The target is a BTB domain-containing protein from Panagrolaimus.

Target sequence: MGSGMKEAVENRIYIDDFTFEAVKLVIEYLYERNIRNKINEENAYELLHFADKYDVRGLKHVLQDVLMQKITVPNVCMFANMSITSNAHELRECCICFLLKCVGKSVIADVQALDDEISCEVGRRSLL

Starting nanobody, numbered sequentially along the chain: EVQLVESGGGLVQAGGSLRLSCVASGITFNSDLMAWYRQPPGNERDWVATIIGRLTLYADSVKGRFTVSRDNAKNTLYLQMNSLEPEDTATYYCWDEINNIWGQGTLVTVSS

All structures and effects described here come from computation, and none has been measured in an experiment.

The first trial is L55K, and predicted binding deteriorates versus the reference, the best design so far and at this point the starting nanobody. In CDR2, the binder's L55 rests against the target's I13 and Y54. With lysine there, the model cannot place the binder with confidence. The likely reason is that a flexible, charged side chain is a poor replacement for leucine on a hydrophobic patch.

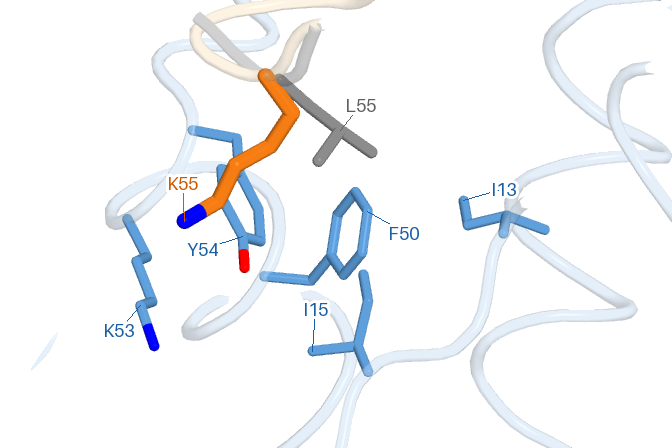
L55K laid onto the reference pose near the target's I13, F50 and Y54, with the old side chain gray, the new one orange and target residues blue. The close-ups each come from a single predicted structure, whose polar contacts are dashed; a bond that most other predictions lack is treated as absent in the text.

With mutant T28S, predicted binding to the target is preserved. Neither threonine nor serine at this CDR1 position makes lasting contact with the target, so the missing methyl group seems to matter little. The reference is unchanged.

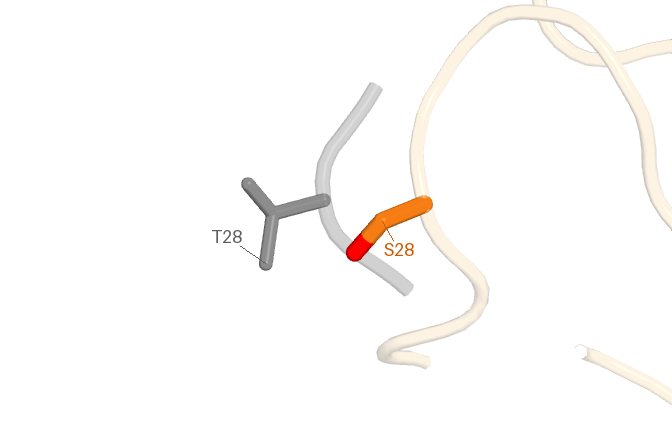
T28S, with no target residue close enough to be drawn.

If R54S/E97I is introduced into the binder, binding is expected to weaken. The binder's R54, in CDR2, shares a main-chain hydrogen bond with the target's Y54, lies against Y54 and D55, and forms a salt bridge with D55. Its E97, in CDR3, only grazes the target's L30 and Y31. The variant has no reliable pose and is dropped. Serine cannot make that salt bridge, but either swap could be responsible.

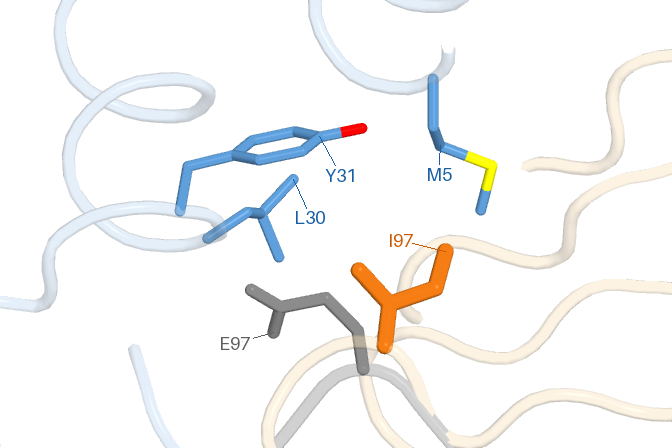
E97I laid onto the reference pose beside the target's M5, L30 and Y31.

When L57A is modeled, the complex is strongly destabilized. The binder's L57, in CDR2, sits on V9 and R12 of a target helix, and with alanine no convincing arrangement is found. Alanine is nonpolar but short, so the site appears to need enough hydrocarbon to reach the valine and the stem of the arginine. Leucine stays.

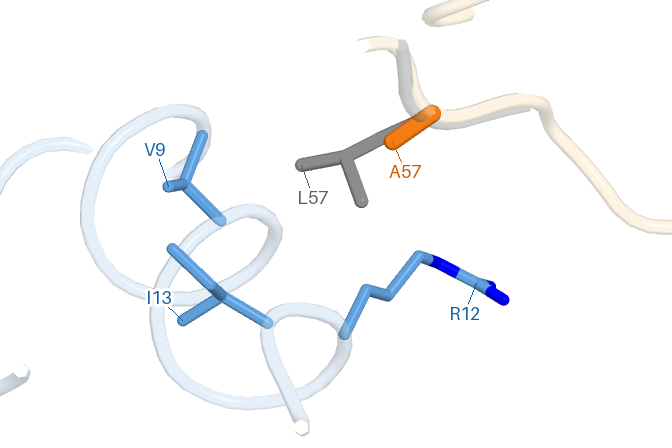
L57A laid onto the reference pose near the target's V9, R12 and I13.

Consider L33S/L55E, which greatly worsens predicted binding. The binder's L33, in CDR1, covers the target's L30 and Y31, while its L55 covers the target's I13 and Y54. Both nonpolar contacts are handed to polar side chains, one of them charged, and the pose becomes uncertain. Lost hydrophobic packing is a reasonable explanation, though we cannot apportion it between the swaps. Neither is kept.

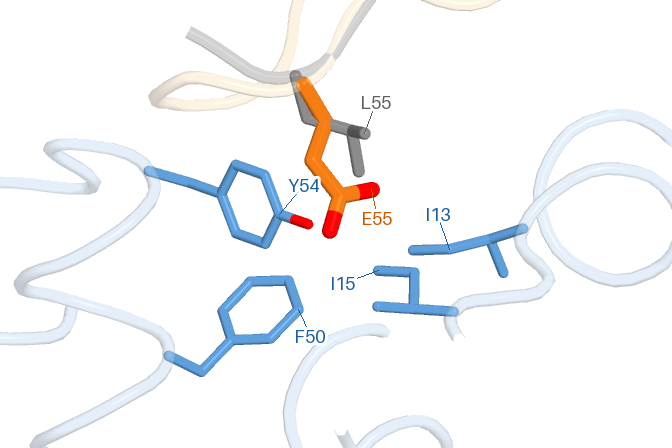
L55E laid onto the reference pose among the target's I13, I15, F50 and Y54.

Introduced into the binder, D32Q/L57D gives a predicted affinity that is severely compromised. In CDR1, the binder's D32 hydrogen-bonds to the target's Y29 and to the backbone of R57 and G58, leans on V56 and forms a salt bridge with R33. Glutamine is longer and uncharged, while aspartate at binder position 57 brings charge to the spot where leucine meets the target's V9. Either could explain why the model no longer settles on a pose, and both are discarded.

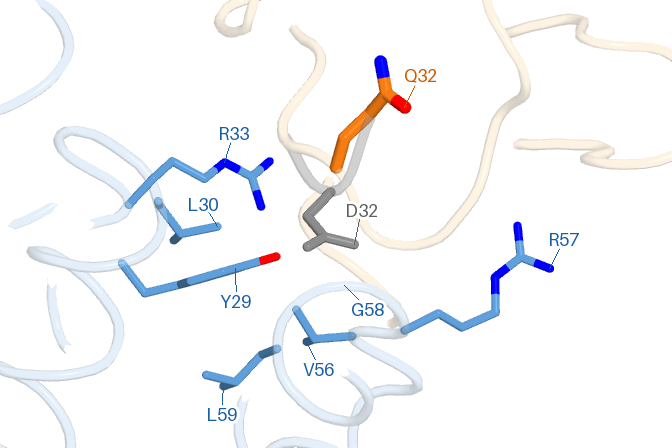
D32Q laid onto the reference pose near the target's Y29, R33, V56, R57 and G58.

For L57N/E97W, computed binding deteriorates sharply versus the reference. Asparagine replaces the leucine that lies on the target's V9 and R12, and a bulky indole replaces the glutamate that skims the target's L30 and Y31. There is no trustworthy pose to inspect. Given the alanine result, position 57 is the natural suspect, but tryptophan may contribute too. The reference stands.

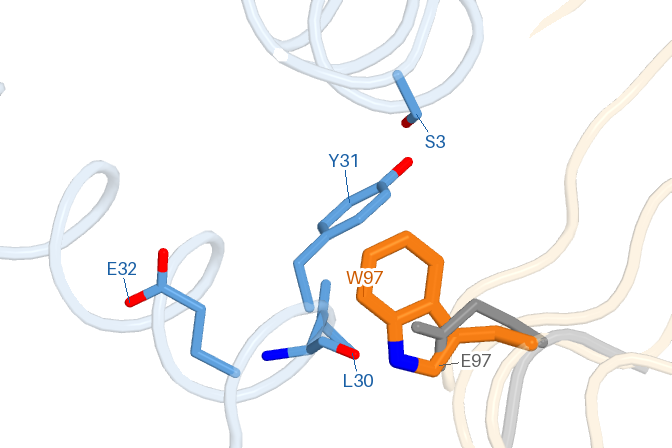
E97W laid onto the reference pose beside the target's L30, Y31 and E32.

With mutant G53K, predicted binding is greatly diminished. The binder's G53, in CDR2, makes only glancing contact with the target's Y54, D55 and V56, yet the lysine variant cannot be positioned reliably. There may be no room for a long side chain, or the loop may depend on the backbone freedom of glycine. A residue can matter while touching very little, and this one is retained.

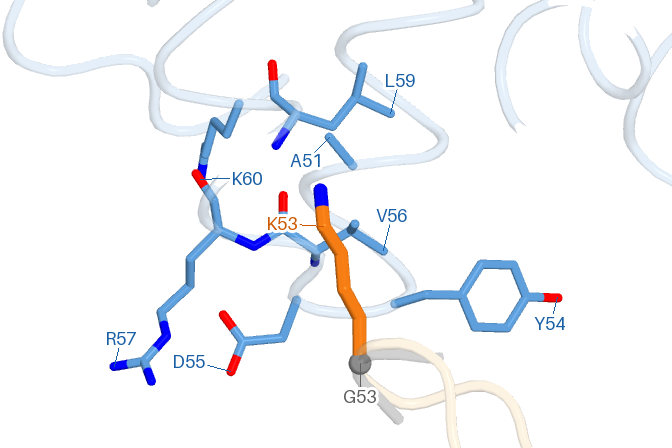
G53K laid onto the reference pose near the target's Y54, D55, V56 and R57.

If E97Q is introduced, binding is predicted to stay about the same. Where glutamate hardly reaches the target, glutamine hydrogen-bonds to the backbone of the target's L30 and to its R33. The binder's I52 also picks up the target's V56, while its L33 lets go of the target's Y31. The new polar contacts may do little more than replace bonds to water, and the swap is not carried forward.

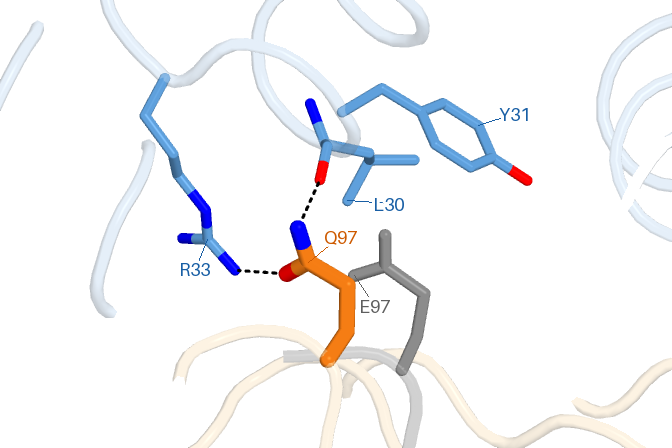
E97Q with the target's L30, Y31 and R33.

When E97R/N100D is modeled, the complex is stabilized, and this design becomes the reference. The binder's R97 lies along the target's Y31 and hydrogen-bonds to its backbone, making a real contact out of a marginal one. Position 100, also in CDR3, stays clear of the target as either residue. Elsewhere, the binder's D32 adds packing on the target's G58 and a hydrogen bond to the L59 backbone, and the binder's I52 reaches the target's V9. Arginine, with its long stem and hydrogen-bonding tip, is the more obvious contributor, but an indirect effect of D100 cannot be excluded.

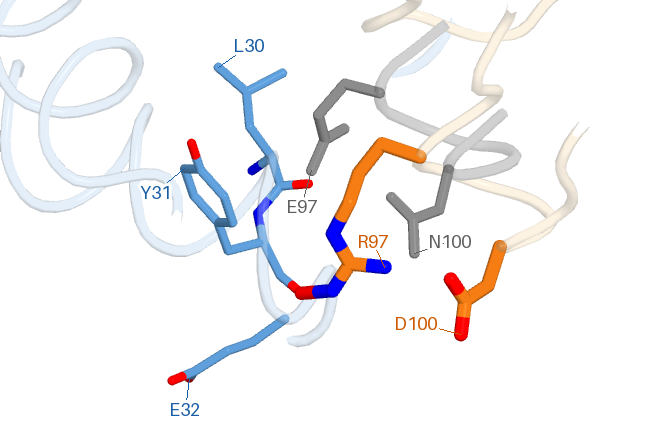
E97R/N100D with the target's L30, Y31 and E32.

Consider L55F/L57D, which makes predicted binding much worse. In the new reference, the binder's L55 lies on the target's R12 and Y54, and its L57 on A8, V9 and R12. The variant yields no dependable pose and is set aside. Aspartate might look like a partner for R12, but it gives up the nonpolar surface that covers A8 and V9. That alone could account for the loss, so we learn little about phenylalanine.

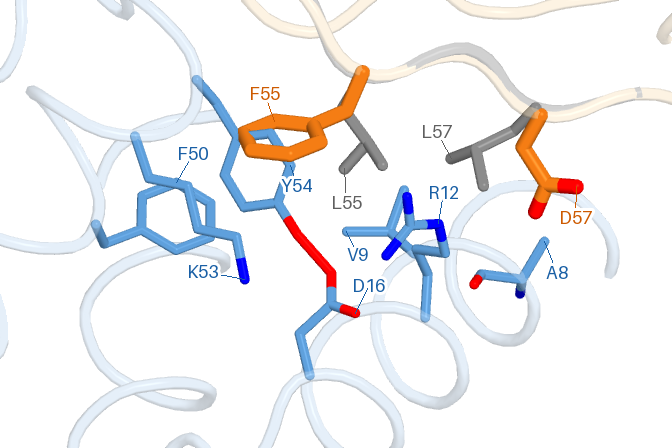
L55F/L57D laid onto the reference pose near the target's A8, V9, R12, F50 and Y54.

Introduced into the binder, R54T/L55I gives a computed affinity that is improved, and both swaps enter the reference. By now the binder's R54 touches the target's D55 without a salt bridge and hydrogen-bonds to the K53 backbone. Threonine gives up those contacts, but keeps the packing and main-chain pairing with the target's Y54 and adds a hydrogen bond to that residue's backbone. The binder's I55 covers the target's R12 and Y54 as leucine did. Farther off, framework N72 meets the target's R57, and the binder's I98 leaves the target's R33.

These beta-branched residues may seat CDR2 more snugly, though their effects cannot be separated. Arginine is evidently dispensable in this setting, which cautions against blaming the R54S/E97I result on the salt bridge alone.

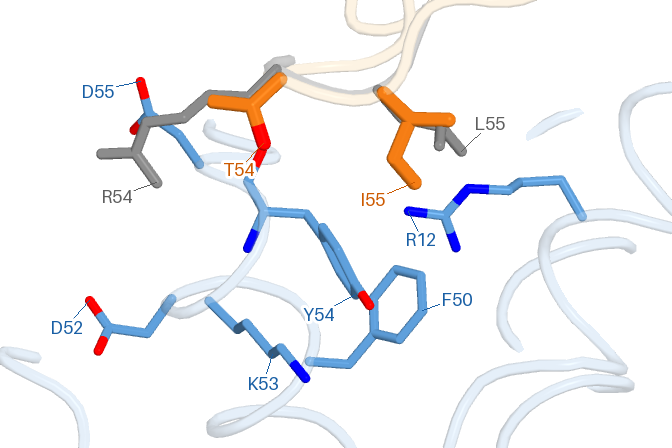
R54T/L55I with the target's R12, K53, Y54 and D55.

For D32H/T50V, predicted binding deteriorates badly versus the reference. The binder's D32 is nestled against the target's Y29, V56 and G58, hydrogen-bonding to Y29 and to the backbone from R57 to L59, and the binder's T50, in CDR2, touches the target's M5. The model is unsure where the variant sits, and it is not kept. Valine is close to threonine in shape, whereas a histidine ring is quite unlike a compact carboxylate, so D32H is the likelier cause, although it is not tested alone.

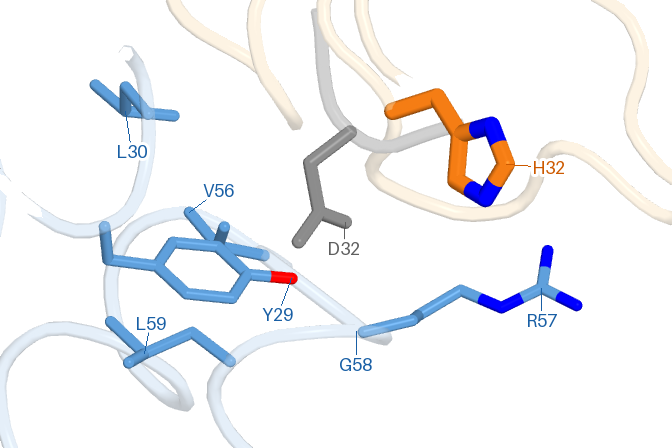
D32H laid onto the reference pose near the target's Y29, V56, R57, G58 and L59.

With mutant L57N, computed binding is diminished. Here the pose survives, so we can see what goes missing: asparagine still touches the target's R12 but loses A8 and V9. New contacts of the binder's L33 with the target's Y31, and of its I55 with the target's F50, do not compensate. Asparagine is roughly leucine's size, which suggests that nonpolar character matters as well as reach. Leucine remains.

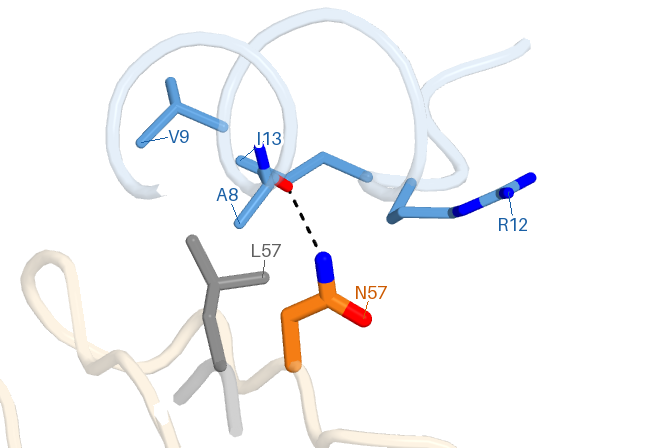
L57N with the target's A8, V9, R12 and I13.

If F29Y is introduced into the binder, binding is expected to improve, and the swap joins the reference. This CDR1 position has no persistent contact with the target before or after. The visible change is in CDR3, where the binder's I98 returns to the target's R33, with packing and a backbone hydrogen bond. The added hydroxyl may shift the loops indirectly, but the contacts do not show how.

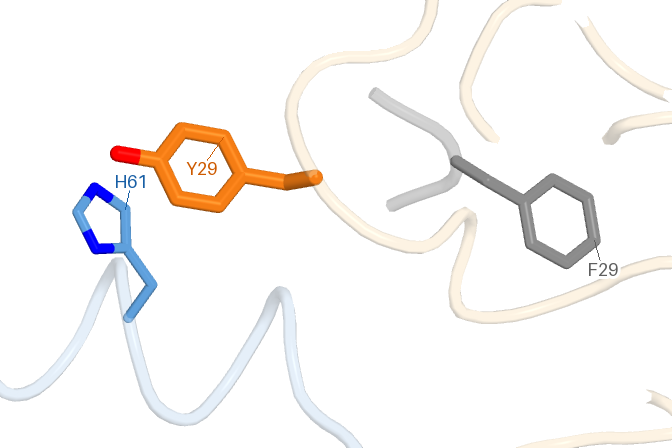
F29Y near the target's H61, with the old binder laid onto the new pose.

When D32E is modeled, the complex is markedly destabilized. Glutamate keeps the hydrogen bond to the target's Y29 and the packing on Y29, V56 and G58, but of the backbone bonds only that to G58 survives. The rest of the binder shifts as well: L33, W47 and I55 gain the target's Y31, R12 and F50 respectively, while Y37, W47 and L57 lose its M1, G4 and A8. Since the charge is unchanged, the extra methylene probably spoils a closely spaced fit to the target's backbone. Aspartate stays.

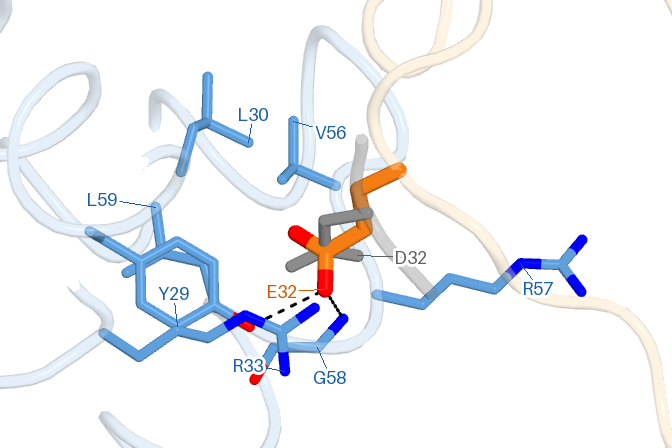
D32E with the target's Y29, V56, R57, G58 and L59.

The best design overall is therefore the one reached with F29Y, carrying F29Y/R54T/L55I/E97R/N100D. It is predicted to bind far better than the starting nanobody, and its interface is modeled with confidence.

Final sequence: EVQLVESGGGLVQAGGSLRLSCVASGITYNSDLMAWYRQPPGNERDWVATIIGTITLYADSVKGRFTVSRDNAKNTLYLQMNSLEPEDTATYYCWDRINDIWGQGTLVTVSS

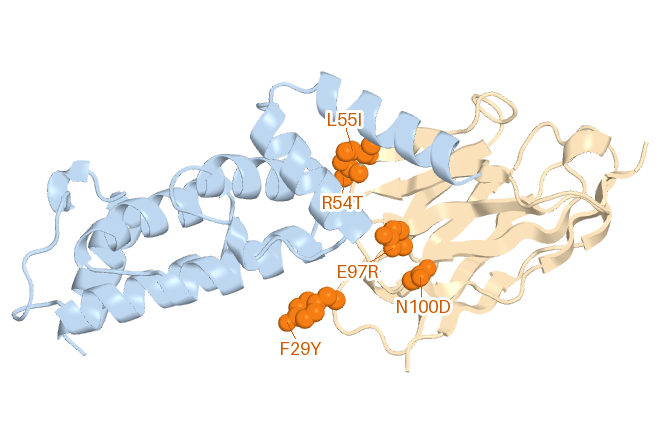
The whole final complex, with the target pale blue, the binder pale orange and the side chains that differ from the start as orange spheres.

Against this target, the predictions favor aspartate at binder position 32, where a short carboxylate meets the target's Y29 and the backbone of R57 to L59, and leucine at binder position 57, covering the target's A8, V9 and R12. In CDR2 they also favor glycine at 53, followed by threonine and isoleucine, adopted together, against the target's Y54. In CDR3 they favor arginine at 97, introduced along with D100, on the target's Y31, with I98 on its L30 and R33. Tyrosine at binder position 29 appears to help indirectly.

The remaining packing comes largely from the binder's L33, Y37, W47, T50, I52 and W95, over the target's N-terminal stretch from M1 to V9 and its L30, although none of these is varied alone. The models argue against lengthening the side chain at binder position 32, shrinking 57 or making it polar, putting charge at 55, and placing a long side chain at 53.